Biochemist: The target is a 4-oxalocrotonate tautomerase-like domain-containing protein from Burkholderiaceae.

Target sequence: MPTLEVYLPQGHADDRKASLIQGLTQATVDAIGAPAESVRILLSELPATNIGLGGKLTPAGLPVIIAILIAGRTDAQKEALIAALSETSVAVLDVPLQATRVIIKDIPNTSFGLGGQTARALGR

Starting nanobody, numbered sequentially along the chain: QVQLVESGGGMVQPGGSLRLSCAASGFTSGYISDSWVRRAPGKGPEWVSTIWALGIIIYYADSVKGRFTISRDNAKNTLYLQMNSLKPEDTALYYCARQYYDKSEHKFEDHWGQGTQVTVSS

Structural biologist: Every structure and binding effect here is computed rather than measured.

Biochemist: The binder's Trp52, in CDR2, rests against the target's Ala27, Asp30, Ala84 and Glu87. Tell me if Trp52Phe compromises binding.

Structural biologist: Yes, predicted binding is compromised, so the starting design remains the current lead. The mutant has no reliable pose, but the smaller ring probably covers less of this helical surface.

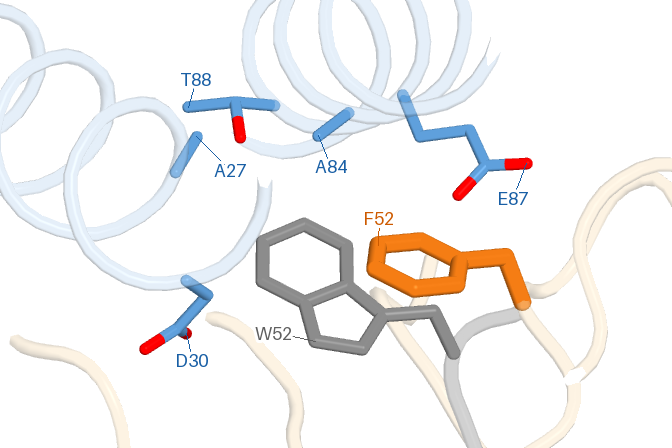
Trp52Phe, with the old side chain in gray, the new one in orange, and the target's Ala27, Asp30, Ala84, Glu87 and Thr88 in blue. These views use one predicted model apiece and draw its polar contacts as dashes; a bond that most other predictions lack is treated as absent in the text.

Biochemist: Ile56, also in CDR2, touches the target's Ala83. With Ile56Pro, would the binder hold on more firmly?

Structural biologist: No, far less firmly in the prediction, which cannot place it with confidence. Proline restricts the backbone and removes its amide hydrogen, which may distort the loop here.

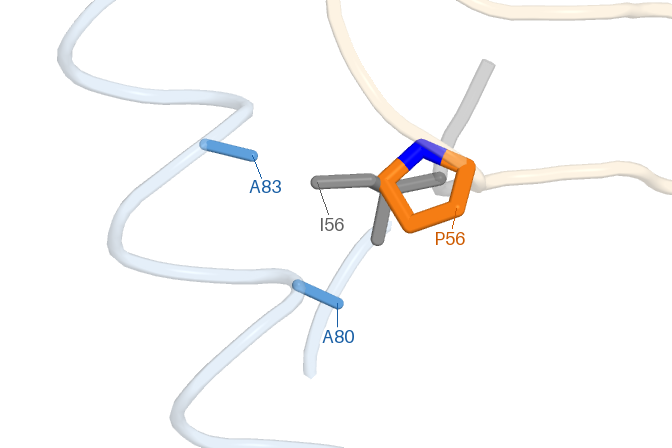
Ile56Pro laid onto the current lead's pose, beside the target's Ala80 and Ala83.

Biochemist: Back to the binder's Trp52, lying across the target's Ala27, Asp30, Ala84 and Glu87. Is complex formation favoured or disfavoured by Trp52Tyr?

Structural biologist: Disfavoured, as modelled. The new contacts are uncertain, but a hydroxyl apparently cannot make a single ring an adequate substitute for the indole.

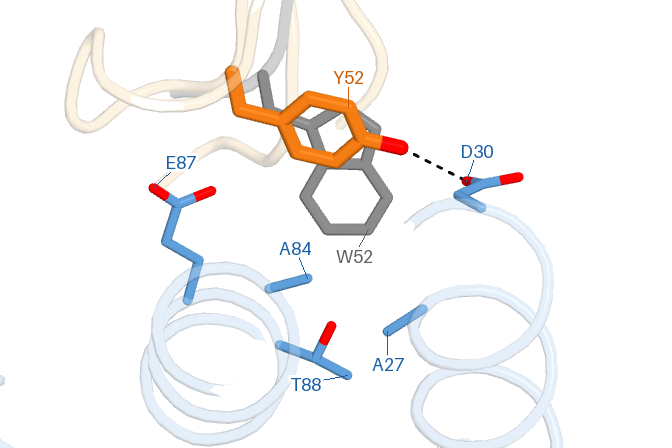
Trp52Tyr among the target's Ala27, Asp30, Ala84, Glu87 and Thr88.

Biochemist: In CDR3, Phe108 lies against the target's Ser19, Gly23 and Val92. Tell me if Phe108Tyr weakens binding.

Structural biologist: Yes, predicted binding is much weaker, and no dependable pose emerges. The target's Gly23 lets a ring come close to the helix, so an added hydroxyl may be crowded or buried without a partner.

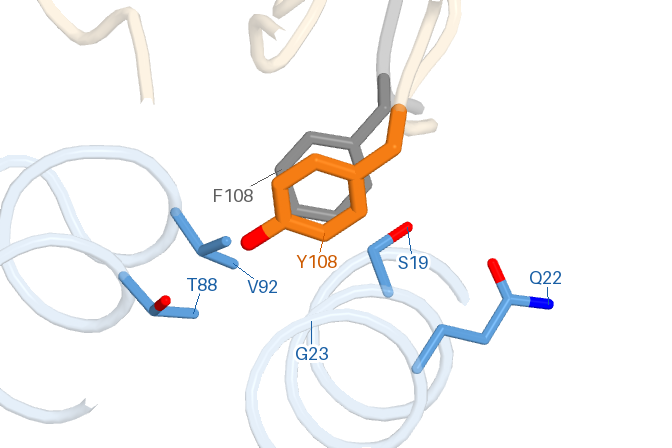
Phe108Tyr with the target's Ser19, Gln22, Gly23, Thr88 and Val92.

Biochemist: Would Phe108His, on that same target patch of Ser19, Gly23 and Val92, give a firmer hold?

Structural biologist: No, the expected hold is far looser, with the placement unresolved. Histidine is smaller and more polar. Together with tyrosine, it suggests that this patch prefers a wholly nonpolar ring.

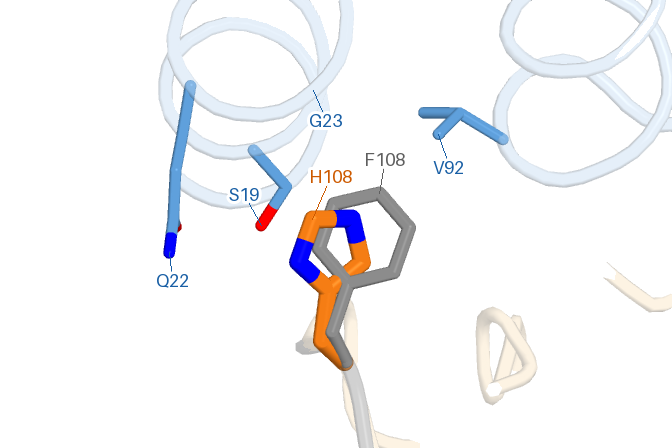
Phe108His superimposed on the current lead's pose, with the target's Ser19, Gln22, Gly23 and Val92.

Biochemist: Ala53 in CDR2 hydrogen-bonds through its backbone to the target's Glu87. Does Ala53Asp favour or disfavour the complex?

Structural biologist: It strongly disfavours it in the calculation. There is no trustworthy structure to inspect, but repulsion between the new carboxylate and Glu87 is a likely cause.

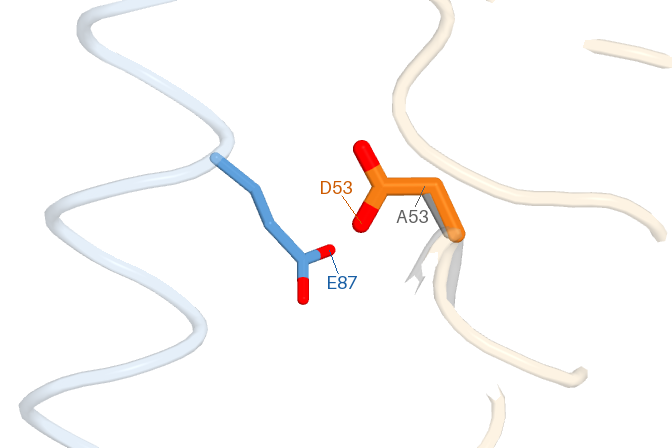
Ala53Asp overlaid on the current lead's pose, next to the target's Glu87.

Biochemist: Tyr101 in CDR3 contacts the target's Arg16, Ser19, Ala91 and Val92. Tell me if Tyr101Glu compromises binding.

Structural biologist: Yes, severely, according to the prediction, which settles on no clear pose. Glutamate might in principle pair with Arg16, but replacing a broad ring with a charge probably suits the nonpolar Ala91 and Val92 poorly.

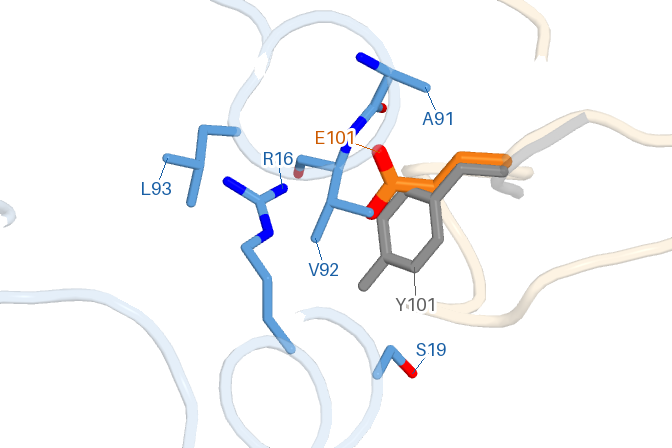
Tyr101Glu laid onto the current lead's pose, with the target's Arg16, Ser19, Ala91, Val92 and Leu93.

Biochemist: Return to the binder's Ala53 and its backbone bond to the target's Glu87. Would Ala53Arg make the hold firmer?

Structural biologist: Yes, the predicted hold is firmer, and this mutant becomes the current lead. A salt bridge to Glu87 replaces the backbone bond. Elsewhere, the binder's Trp52 gains a hydrogen bond to the target's Asp30, the binder's Tyr59 shifts its bond from that aspartate's backbone to its side chain, and Phe108 in CDR3 reaches the target's Gln22. Complementary charge may help, as may simply having more side chain against Glu87.

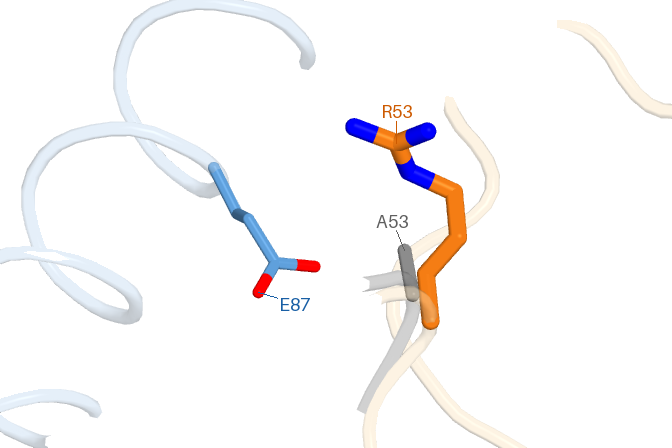
Ala53Arg beside the target's Glu87.

Biochemist: The binder's Tyr101 now touches the target's Ser19, Ala91 and Val92. Is complex formation favoured or disfavoured by Tyr101Gly?

Structural biologist: Heavily disfavoured, as computed, and the binding geometry is uncertain. Glycine removes the side chain and may loosen the loop. Both replacements at this position point to the ring's packing as important.

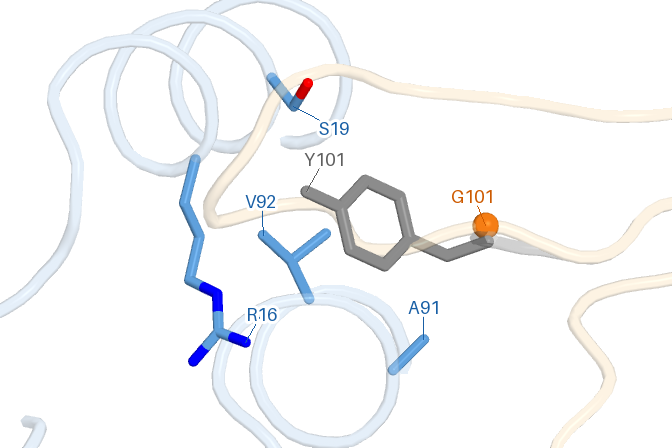
Tyr101Gly placed on the current lead's pose, with the target's Arg16, Ser19, Ala91 and Val92.

Biochemist: The binder's Trp52 still covers the target's Ala27, Asp30, Ala84 and Glu87, with that hydrogen bond to Asp30. Tell me if Trp52Arg compromises binding.

Structural biologist: It doesn't; it strengthens predicted binding, so the current lead now carries both arginines. Arg52 forms salt bridges with the target's Asp30 and Glu87, hydrogen-bonds to Thr88 and keeps contact with Ala84. The binder's Tyr59 returns to bonding with the backbone of Asp30. A long, positive side chain spanning two acids probably suits this site better than any of the rings.

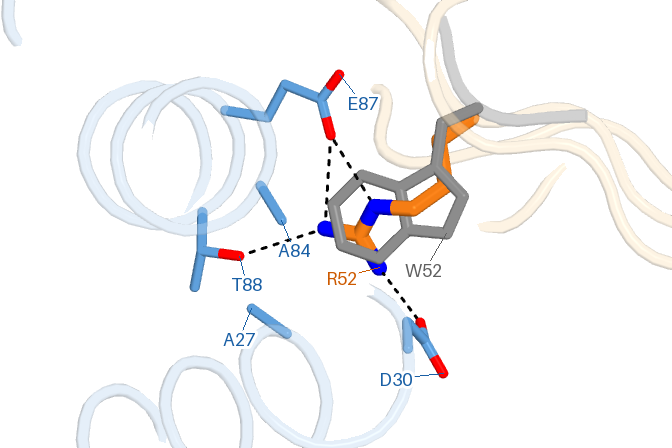
Trp52Arg among the target's Ala27, Asp30, Ala84, Glu87 and Thr88.

Biochemist: With that arginine engaging the target's Asp30, Ala84, Glu87 and Thr88, would Arg52Leu hold more firmly?

Structural biologist: No, much less firmly in the model, with no convincing pose. Leucine's side chain can form neither salt bridges nor hydrogen bonds, so both acids presumably lose a partner.

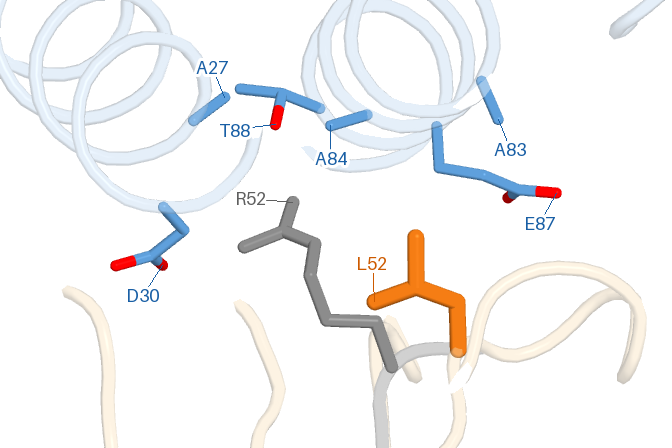
Arg52Leu with the target's Ala27, Asp30, Ala83, Ala84, Glu87 and Thr88.

Biochemist: And Arg52Lys, at the same bridge between the target's Asp30 and Glu87: is the complex favoured or disfavoured?

Structural biologist: Strongly disfavoured in the prediction. Its contacts cannot be assigned reliably, but positive charge alone seems insufficient. Arginine's flat guanidinium group reaches farther and can span several partners more readily than lysine's single amine.

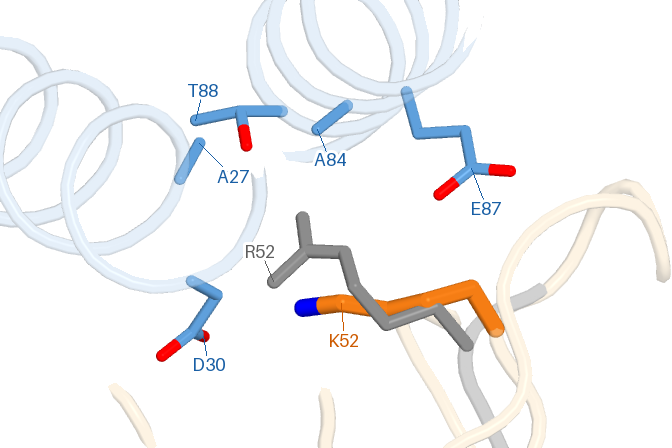
Arg52Lys with the target's Ala27, Asp30, Ala84, Glu87 and Thr88.

Biochemist: Ser104 in CDR3 makes no consistent contact with the target. Tell me if Ser104Glu compromises binding.

Structural biologist: No, predicted binding is about the same, and the current lead keeps serine. Glutamate finds no lasting partner either, although the binder's Ile56 picks up the target's Glu79. The position probably tolerates the edit because it lies outside the contact surface.

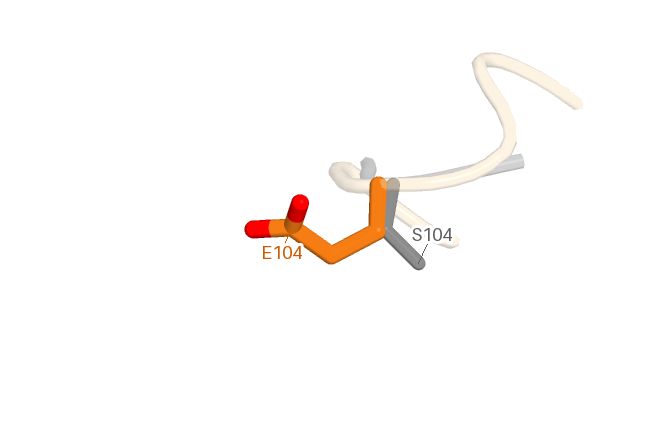
Ser104Glu, with no target residue close enough to be drawn.

Biochemist: Ile57 in CDR2 currently touches the target's Asp30, Ala31, Ala80 and Ala84. Would the binder hold on more firmly with Ile57Val?

Structural biologist: Yes, more firmly, as modelled, and valine joins the current lead. It keeps only the Asp30 and Ala80 contacts. However, the binder's Leu54 and Ile56 gain contact with the target's Leu97 and Glu79 respectively, and the binder's Tyr59 switches to the side chain of Asp30. Trimming one carbon may let the whole loop settle better.

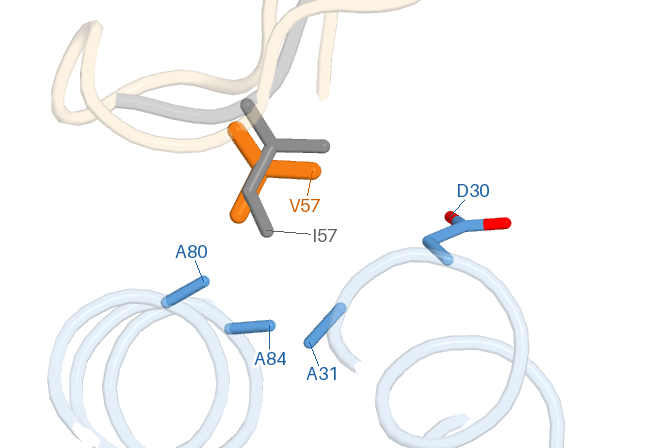
Ile57Val beside the target's Asp30, Ala31, Ala80 and Ala84.

Biochemist: Lys103 in CDR3 leans on Asp94, in a target loop, and forms a salt bridge with it. Is complex formation favoured or disfavoured by Lys103Asn?

Structural biologist: Neither; predicted formation is essentially unaffected, so lysine stays. Asparagine hydrogen-bonds to the target's Arg16 instead. The binder's His106 gains a hydrogen bond to the target's Asp15, while Leu54 in CDR2 loses the target's Leu97. The new bonds may offset the losses.

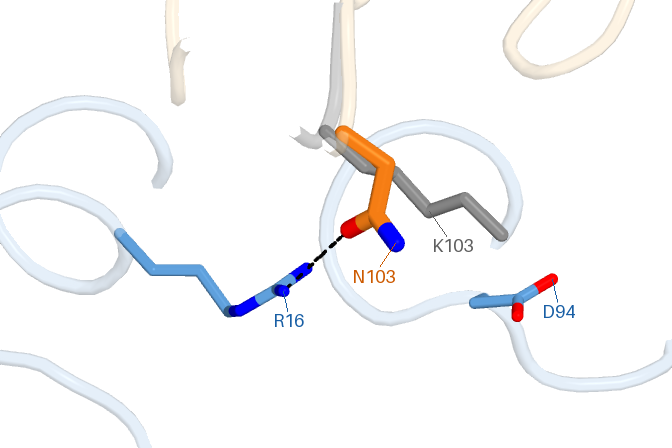
Lys103Asn with the target's Arg16 and Asp94.

Biochemist: In the current lead, Arg53 now simply rests against the target's Glu87, without its earlier salt bridge. Tell me if Arg53Gly compromises binding.

Structural biologist: Yes, the predicted loss is large. Glycine makes a backbone hydrogen bond to Glu87, but the binder's Arg52 loses its contact with the target's Ala27 and its bond to the backbone of Ala84. Ile32 in CDR1 also leaves the target's Ala91. Extra flexibility may unsettle the loop that positions Arg52.

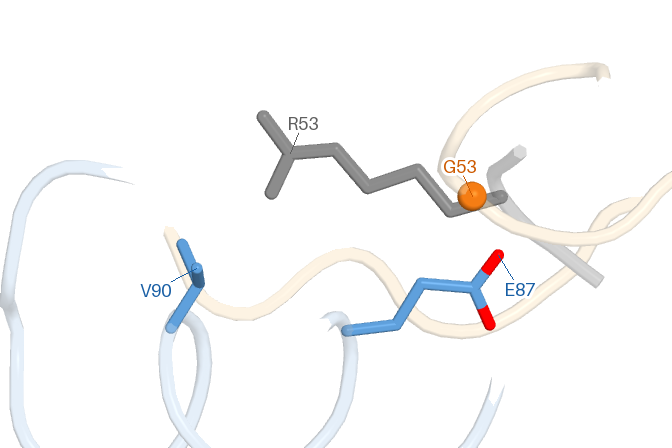
Arg53Gly near the target's Glu87 and Val90.

Biochemist: The binder's Leu54 nestles against the target's Ala83, Glu87 and Leu97, and its backbone bonds to Glu87. Would Leu54Tyr give a firmer hold?

Structural biologist: No, the computed hold is less firm. Tyrosine keeps the backbone bond and touches Glu87 and Leu97, but loses Ala83. Its long, flat ring probably fits this spot less well than branched leucine.

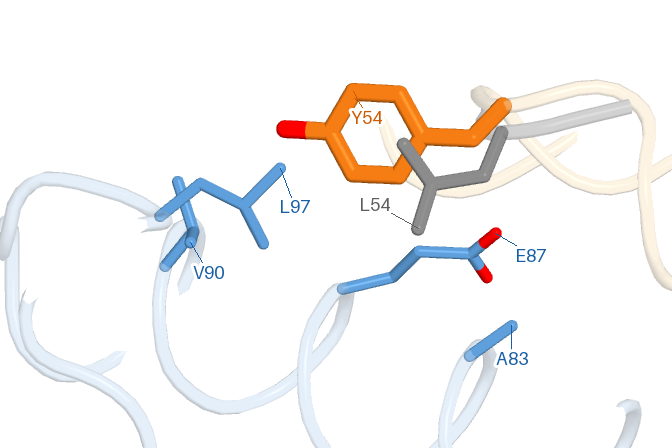
Leu54Tyr with the target's Ala83, Glu87, Val90 and Leu97.

Biochemist: Take the binder's Arg53 again, lying against the target's Glu87. Does Arg53Pro favour or disfavour the complex?

Structural biologist: Neither; the prediction is about level, and arginine stays. Proline also lies against Glu87. The binder's Arg52 gains packing there but loses its bond to the backbone of the target's Ala84, while the binder's Ile32 and Tyr101 reach the target's Thr88 and Arg16 respectively. With Arg52 present, position 53 seems to need packing or backbone restraint more than charge.

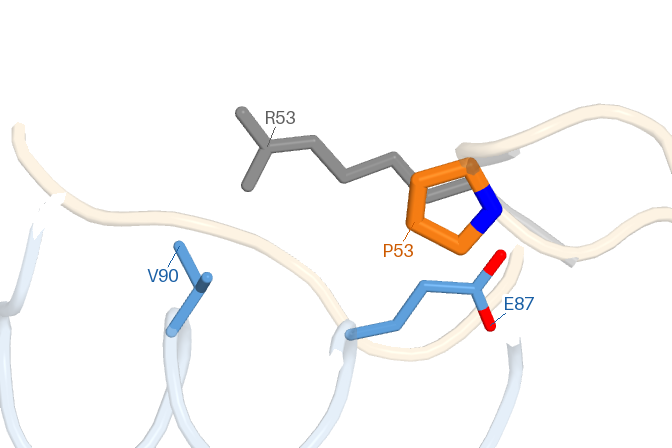
Arg53Pro near the target's Glu87 and Val90.

Biochemist: Which design ranks best overall?

Structural biologist: The one carrying Trp52Arg, Ala53Arg and Ile57Val. It is predicted to bind far better than the start, with a confidently modelled interface.

Its sequence: QVQLVESGGGMVQPGGSLRLSCAASGFTSGYISDSWVRRAPGKGPEWVSTIRRLGIVIYYADSVKGRFTISRDNAKNTLYLQMNSLKPEDTALYYCARQYYDKSEHKFEDHWGQGTQVTVSS

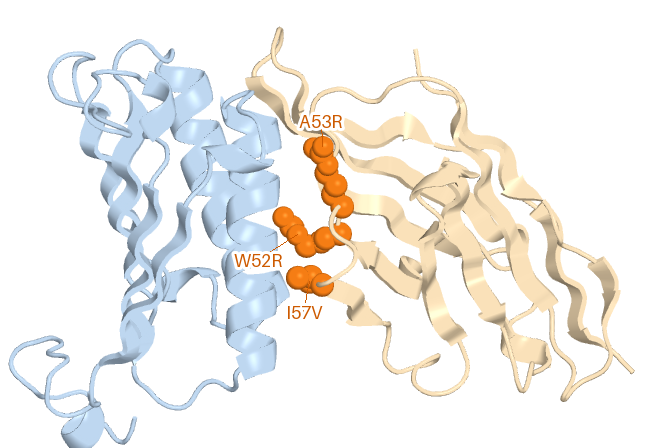
The whole final complex, with the target in pale blue, the binder in pale orange, and the side chains from Trp52Arg, Ala53Arg and Ile57Val as orange spheres.

Biochemist: So what does this target want from a binder?

Structural biologist: The predictions favour an arginine at binder position 52, bridging the target's Asp30 and Glu87 and bonding to Thr88. Aromatic rings do less well there, and leucine and lysine fall far short. In the surrounding CDR2 loop, they favour arginine or proline at 53, leucine over tyrosine at 54, and valine over isoleucine at 57. Aspartate or glycine at 53 and proline at 56 are best avoided.

In CDR3, they favour keeping two rings: Tyr101 against the target's Ser19, Ala91 and Val92, and Phe108 over the target's Gly23. Glutamate or glycine at 101 carries a large predicted cost, as does even tyrosine or histidine at 108. Binder positions 103 and 104 look more forgiving, though that rests on only one polar replacement at each.